# Side-chain choices for a minibinder against a DUF2202 protein

The target is a DUF2202 domain-containing protein from Clostridiaceae. The site is mostly helical and brings together two stretches that lie far apart in the chain, offering nonpolar patches among charged and polar side chains.

Target sequence, possibly one domain of the full protein: MYGAIRSKLDNDLTLEKMLIYAIEDEYLARTEYELALKSLGDEKPFNSIINSEVHHINWLKELLQKYNIPIPEDRSYEFLKMPSSLDEALEYGIHAEIENIEMYERFLSHSLPEDVQEVFKKLRDSSKGHLLVLKNRKEKI

Starting binder, 65 residues long: MTFFELMKKVVPILKKYINSEDVEYAVEGGGAGAETMLANLEKEFPDYPEAVEEAREAVEEYLAQ

Here is the predicted structure of the unmutated complex.
């Protein structure tokens, strides 16, 4: 279990745990879109969305450093499969973005430092945008 | 204004000049930061400086709130 799915099993969320789950889930998102690109080539929208995930990871690394939390190793590739088609890659992305949004909404119901709260809100909002783009692309196949 | 609302405002601004789904893709490719979104728009649309400048105005208004 890793990222957002692992966070669902945790009934005692702390700031440290939430930051770790968040960066794990952004690692998953980056790897998911990387696998889509490896399978399908330079395919829209994956070639744009993956840039977003790099930025999200860097912001979370800054927060982890600020709060003196060791940055975890990226183990996301252990939990993901290469998609076999555009339809499957879009399905995987849609599911991942939904889980990511739900995770941040749950974290935002907790007491958080203002800087962390700001980042989580923006990451949730970005994932809502990704979800829209992926759904629109899927409707056209 | 939330960041999601900013993204939804920027798309129609760009679409006044650029009639393409590349607009949505470029907006989303900048991640959850208004500055990184602008940087991505500049990179993706070098031929449309007027569009990017109008988007910059919206971003600056968002950042000033």
């Amino acid at each position: 279990m890793y990222g957002a799915i692992r966070s669902k099993l945790d009934n005692d969320l702390t700031l440290e745990k939430m930051l770790i789950y968040a960066i794990e889930d952004e690692y998953l998102a980056r790897t998911e879109y990387e696998l889509a690109l490896k399978s399908l080539g330079d395919e829209k929208p994956f070639n744009s969305i993956i840039n977003s995930e790099v930025h999200h990871i860097n912001w979370l690394k800054e927060l982890l450093q600020k709060y003196n939390i060791p940055i975890p190793e990226d183990r996301s590739y252990e939990f993901l499969k290469m998609p076999s088609s555009l339809d499957e890659a879009l399905e995987y992305g849609i599911h991942a973005e939904i889980e990511n949004i739900e995770m941040y909404e749950r974290f935002l119901s907790h007491s958080l430092p203002e800087d962390v709260q700001e980042v989580f809100k923006k990451l949730r909002d970005s994932s809502k945008g990704h979800l829209l783009v992926l759904k629109n692309r899927k409707e056209k196949i | 204004m939330t960041f999601f609302e900013l993204m939804k405002k920027v798309v129609p601004i760009l679409k006044k000049y650029i009639n393409s789904e590349d607009v949505e893709y470029a907006v989303e490719g900048g991640g959850a930061g208004a500055e990184t979104m602008l940087a991505n728009l500049e990179k993706e649309f070098p031929d449309y400086p007027e569009a990017v400048e109008e988007a910059r105005e919206a971003v600056e208004e968002y950042l000033a709130q």

All structures and binding effects here are computed predictions, and none has been measured. Each step makes one substitution in the parent, meaning the best binder so far, and is judged against it.

## Around the starting interface

Step 1 changes aspartate 22 to methionine in the binder's second helix, where the aspartate forms a salt bridge with target Lys44. Predicted affinity decreases sharply. The variant has no reliable bound position, plausibly because neutral methionine cannot replace the charge pairing.

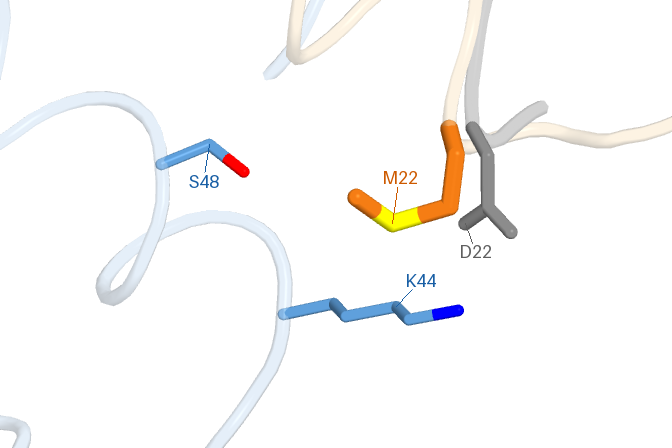
Aspartate 22 (old side chain, gray) to methionine (new, orange), overlaid on the parent's pose beside target Lys44 and Ser48 (blue). Each close-up shows one of several predicted models, with close polar atoms joined by dashes; a bond that most other predictions lack is treated as absent in the text.

Step 2 takes glycine 33 to tyrosine, at a loop position that only grazes target Trp59. This variant is predicted to bind more weakly. Its placement is uncertain, so I can only suggest that the loop needs glycine's flexibility or small size.

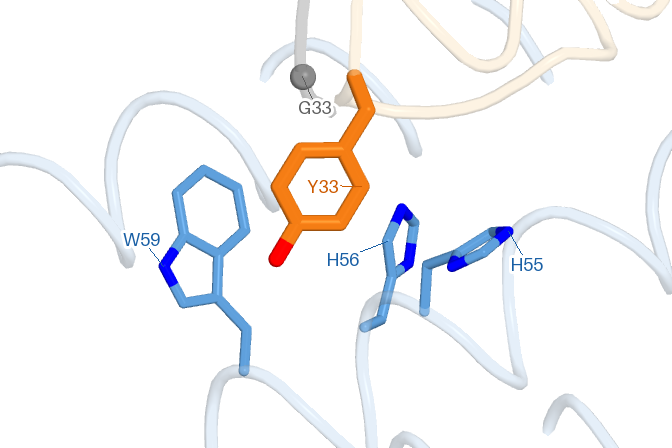
Glycine 33 to tyrosine, with target His55, His56 and Trp59.

In the first helix, step 3 changes phenylalanine 4 to lysine. The ring rests against target Asp125 and Lys128. The result is a large decrease in predicted affinity, with no dependable model of the complex. Lysine might seem a partner for the aspartate, but it gives up a broad nonpolar face and may be repelled by the target's lysine.

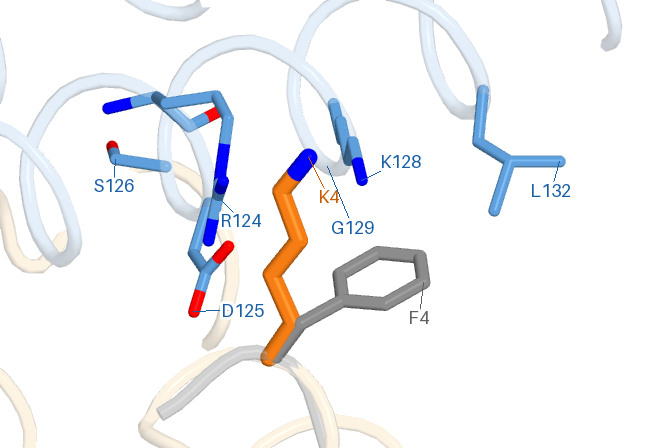
Phenylalanine 4 to lysine, overlaid on the parent's pose near target Asp125, Lys128 and Leu132.

Step 4 converts tyrosine 62 to glutamate in the fourth helix, which makes only glancing contact here with target Lys122. The variant is predicted to bind much more weakly and cannot be placed with confidence. So slight a contact does not explain the loss; perhaps the tyrosine supports the binder's own fold.

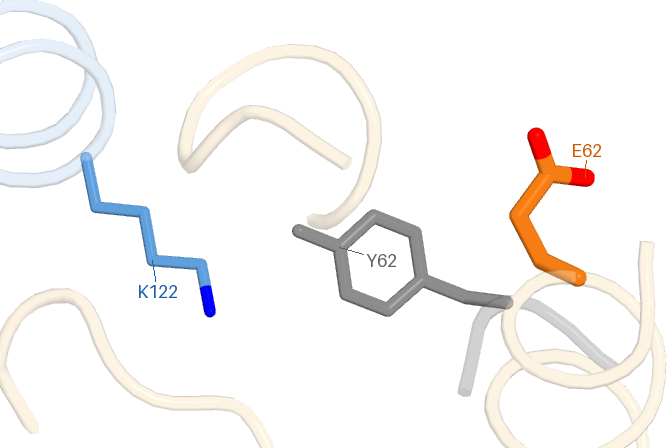
Tyrosine 62 to glutamate, overlaid on the parent's pose by target Lys122.

Step 5 changes alanine 32 to phenylalanine. This loop alanine nestles among target His56, Trp59, Lys122 and Leu123, and its backbone hydrogen bonds to that histidine. Predicted affinity decreases. No trustworthy arrangement emerges, and a reasonable guess is that a ring overfills a space suited to a methyl group.

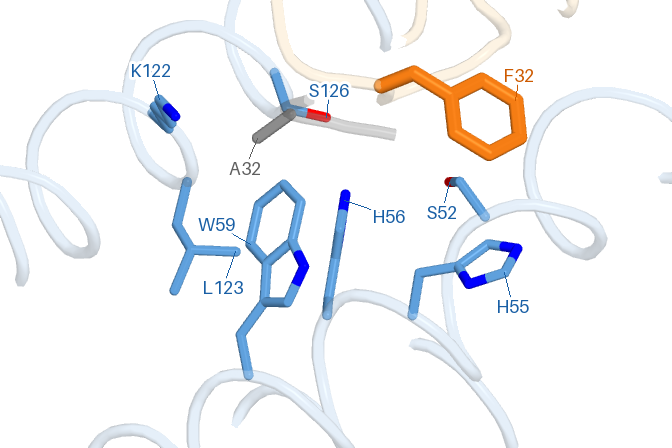
Alanine 32 to phenylalanine, among target His56, Trp59, Lys122 and Leu123.

Step 6 takes phenylalanine 3 to leucine in the first helix, where the ring just brushes target Lys122 and Asp125. The variant is predicted to bind more tightly and becomes the parent. Leucine packs against both residues and makes a backbone hydrogen bond to the aspartate.

Elsewhere, binder Phe4 reaches target Gly129, while binder Gly29 and Gly31 gain backbone hydrogen bonds to target His130 and Ser126, respectively. Binder Gly29 loses its bond to target Ser52, and binder Ala32 loses its bond to target His56 and its packing on Trp59. The smaller side chain seems to let the binder settle differently across the site.

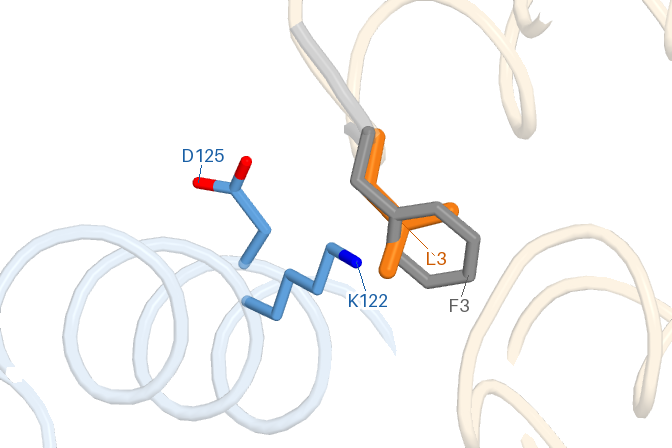
Phenylalanine 3 to leucine, with target Lys122 and Asp125.

## The second and third helices

Step 7 changes aspartate 22 to tyrosine, at the salt bridge to target Lys44. Predicted affinity decreases steeply, and the bound geometry is unresolved. Methionine and tyrosine differ in shape but are both neutral, which suggests that the negative charge matters.

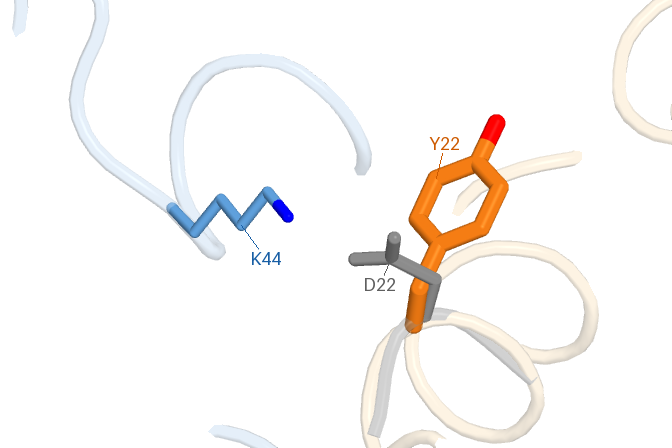
Aspartate 22 to tyrosine, overlaid on the parent's pose beside target Lys44.

Further along the second helix, step 8 converts glutamate 28 to phenylalanine. The glutamate lies against target Gly129 and Leu132. Predicted affinity increases greatly, and the substitution is carried forward alongside Leu3. The ring keeps those contacts and adds target Val133, while its backbone hydrogen bonds to that of target His130. Binder Phe4 also reaches target Leu132. Glycine leaves an open spot on a helix, and with leucine and valine nearby, this one probably suits a flat hydrophobic ring better than a carboxylate.

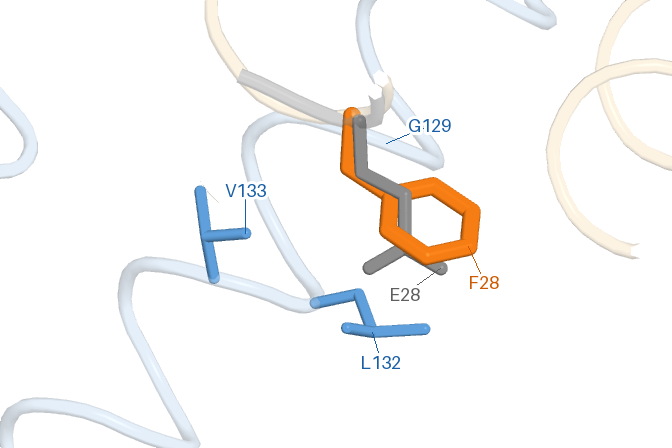
Glutamate 28 to phenylalanine, with target Gly129, Leu132 and Val133.

Step 9 changes threonine 36 to isoleucine in the third helix, where threonine touches target His55. The design is predicted to bind more tightly, so Ile36 joins Leu3 and Phe28 in the parent. Isoleucine contacts both His55 and Trp59 of the target, although binder Gly31 loses its bond to target Ser126. It retains threonine's branching with more hydrocarbon, which likely covers the aromatic rings better.

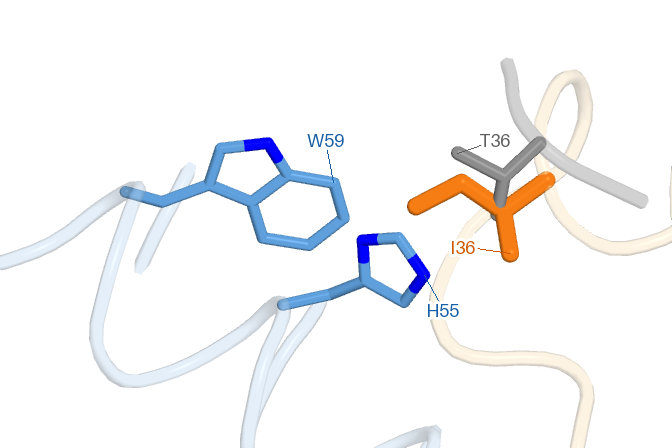
Threonine 36 to isoleucine, with target His55 and Trp59.

## The binder's N-terminal region and Tyr25

Step 10 trims methionine 7 to alanine in the first helix. The methionine only skims target Asp125, Ser126 and Gly129. A large decrease in predicted affinity follows. Alanine makes no lasting target contact, binder Leu3 leaves target Lys122, and binder Phe4 and Phe28 lose their backbone bonds to the target, although the bond from binder Gly31 returns. Methionine may be bracing its neighbours from behind.

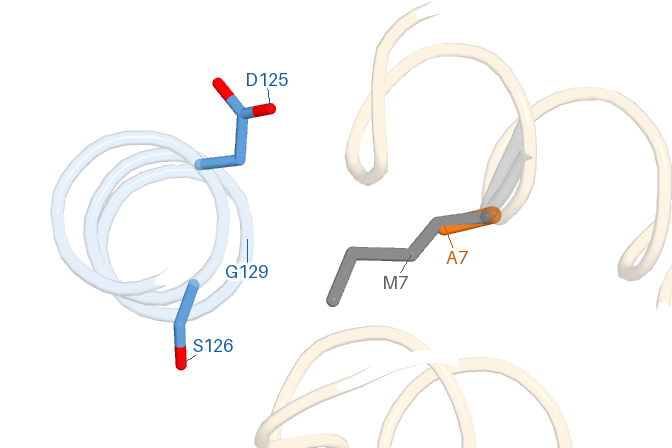
Methionine 7 to alanine, near target Asp125, Ser126 and Gly129.

Step 11 takes leucine 3 to arginine, where leucine packs against target Lys122 and Asp125. The variant is predicted to bind far more weakly. Arginine keeps the packing and backbone bond to the aspartate but loses the lysine, and binder Ala32 comes away from target Ser52 and His55. A positive charge beside the target's lysine is a likely cause, with no salt bridge appearing in compensation.

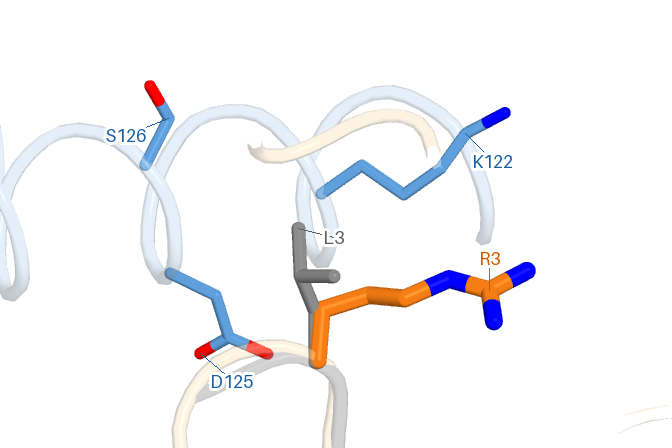
Leucine 3 to arginine, with target Lys122, Asp125 and Ser126.

Step 12 changes tyrosine 25 to phenylalanine in the second helix, where the ring sits on target Lys44, Pro45 and Val133. Predicted affinity is essentially unchanged, and the parent keeps tyrosine. The same packing persists, and binder Thr2 gains a hydrogen bond to target Asp125. The hydroxyl appears to contribute little.

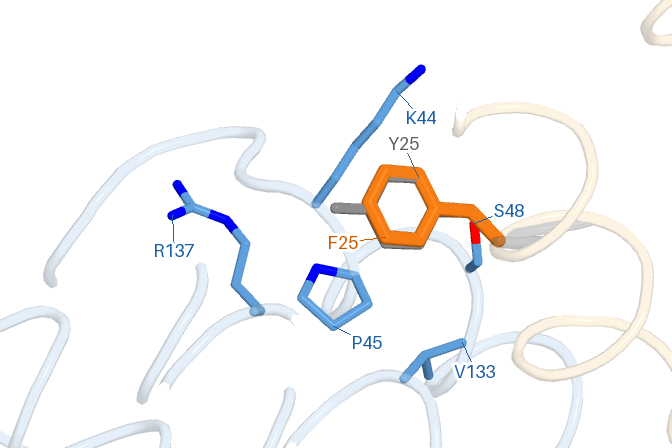
Tyrosine 25 to phenylalanine, with target Lys44, Pro45 and Val133.

Just before the first helix, step 13 converts threonine 2 to arginine. The threonine lightly touches target Asp125. Predicted affinity decreases. Arginine forms a salt bridge with that aspartate but also approaches target Arg124 and Lys128, and binder Phe28 loses its backbone bond to target His130. Repulsion from the surrounding positive charges may outweigh the new pairing.

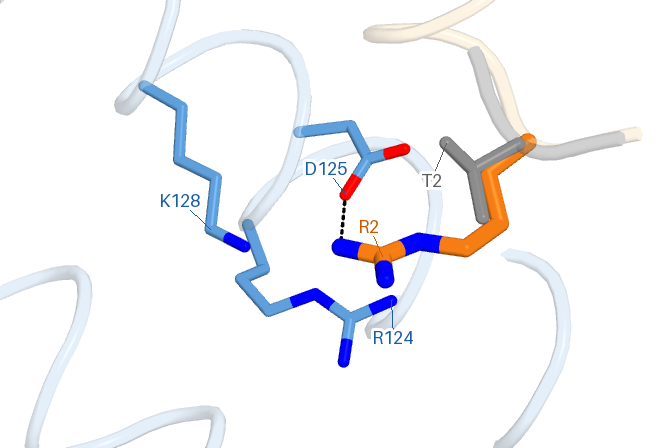
Threonine 2 to arginine, with target Arg124, Asp125 and Lys128.

## Facing the target's His130 and Asp125

Step 14 changes glycine 29 to phenylalanine in the second helix, where the glycine backbone hydrogen bonds to target His130. This variant is predicted to bind much more weakly. The ring contacts target Pro45, Ser48, Ile49, His130 and Val133, but the backbone bonds from binder positions 28 and 29 disappear, and binder Ala32 leaves target Ser52. The added bulk probably props the backbones apart.

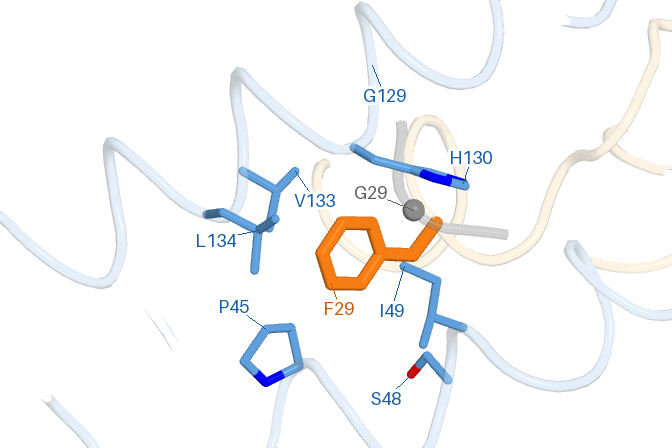
Glycine 29 to phenylalanine, among target Pro45, Ser48, Ile49, His130 and Val133.

Step 15 takes glycine 29 to glutamine, putting a flexible polar chain at the same contact with target His130. Predicted affinity decreases markedly. Glutamine touches target Ser48 and makes backbone bonds to Ser52 and His130, while binder Ala32 loses its packing on target Ser52. These contacts do not readily explain so large a loss, though crowding is possible.

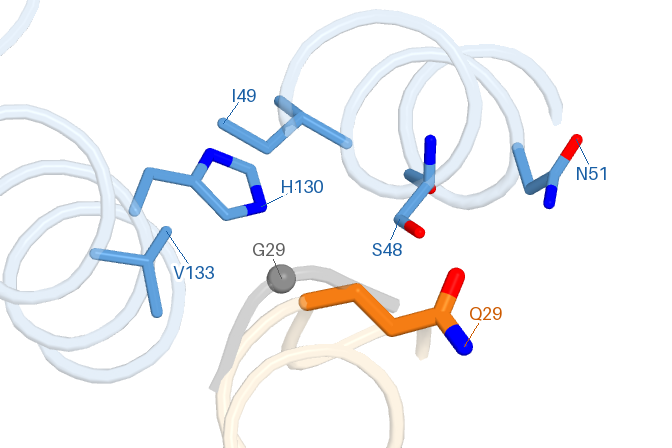
Glycine 29 to glutamine, with target Ser48, Asn51 and His130.

Step 16 converts glycine 29 to glutamate, adding charge beside the bond to target His130. The design is predicted to bind far more weakly. Glutamate meets target Ser48 and Asn51 and hydrogen bonds to the latter, but binder positions 4, 28 and 29 lose their backbone bonds. Crowding may be compounded by the cost of partly burying an acid.

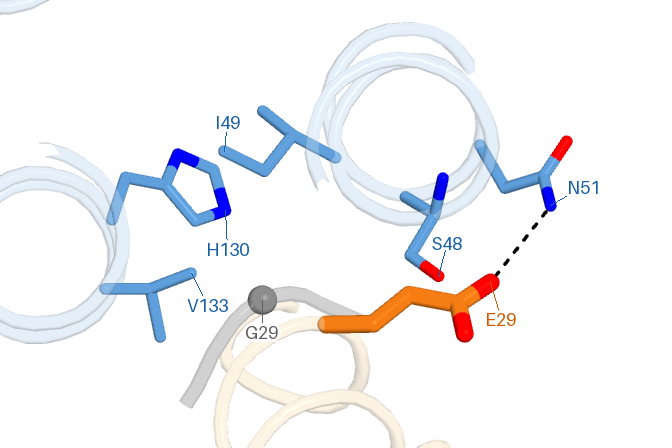
Glycine 29 to glutamate, with target Ser48, Asn51 and His130.

Step 17 changes glycine 29 to serine, a small addition to the residue bonded to target His130. Predicted affinity decreases, though less than with the larger replacements. Serine hydrogen bonds to target Ser48 and binder Gly31 regains its bond to target Ser126, yet binder positions 28 and 29 no longer bond to the histidine. Even a short side chain seems to disturb the close approach.

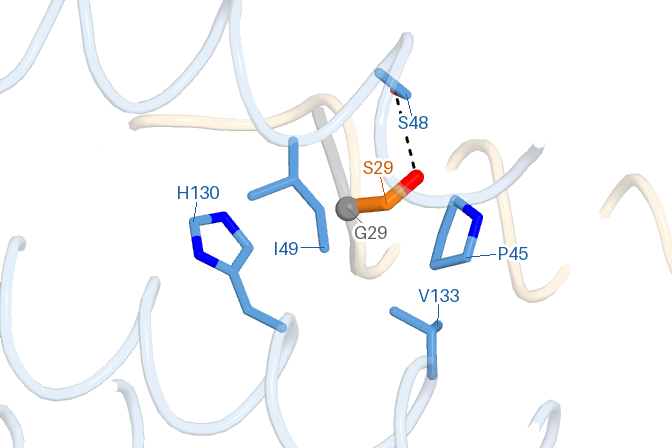
Glycine 29 to serine, with target Ser48, Ile49 and His130.

Step 18 takes glycine 29 to tyrosine, again at the backbone contact with target His130. There is a steep decrease in predicted affinity, and no convincing bound structure. Together with the other replacements, this suggests there is little room for any side chain.

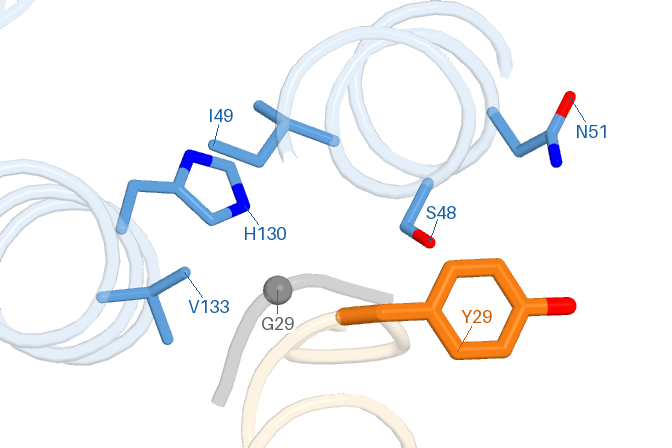
Glycine 29 to tyrosine, near target Ser48, His130 and Val133.

Step 19 returns leucine 3 to phenylalanine, where leucine lies against target Lys122 and Asp125. Predicted affinity stays about level, and leucine is retained. The ring keeps the packing and backbone bond to the aspartate but loses the lysine, while binder Gly31 bonds to target Ser126. Leucine's earlier advantage apparently depends on context, perhaps because Phe28 and Ile36 now help seat the binder.

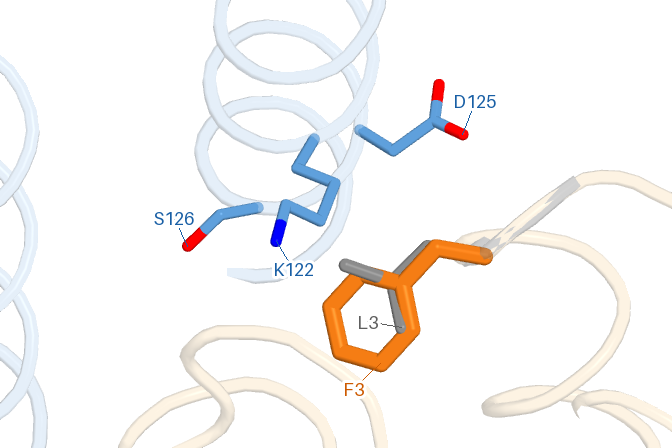
Leucine 3 to phenylalanine, with target Lys122, Asp125 and Ser126.

## The interface as a whole

The best design combines phenylalanine 3 to leucine, glutamate 28 to phenylalanine and threonine 36 to isoleucine. It is predicted to bind much more tightly than the starting binder, with a confidently modelled interface.

Final sequence: MTLFELMKKVVPILKKYINSEDVEYAVFGGGAGAEIMLANLEKEFPDYPEAVEEAREAVEEYLAQ

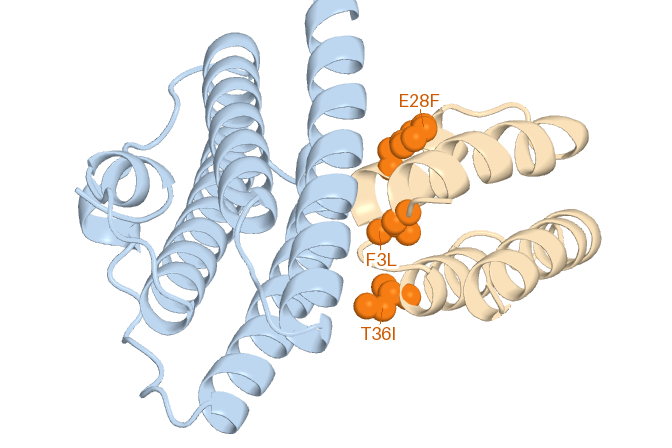
The final complex, with the target pale blue, the binder pale orange and the substituted side chains as orange spheres.

The predictions favor a binder that covers the target's nonpolar patches with hydrophobic side chains. Binder Phe4 and Phe28 supply rings over target Gly129 and Leu132, and binder Ile36 spans target His55 and Trp59. Binder position 25 accepts tyrosine or phenylalanine, and position 3 accepts leucine or phenylalanine in the final context. Binder Asp22 is best kept as an acid facing target Lys44. Binder Glu21 similarly pairs with target Lys140, although no step tests it.

They also favor staying small where the chains approach closely, with glycine at binder positions 29 and 33 and alanine at 32, and keeping binder Met7 and Tyr62 despite their light contacts. The changes to avoid are positive charges at binder positions 2 to 4 and side chains at position 29, where predicted affinity decreases even when new contacts form.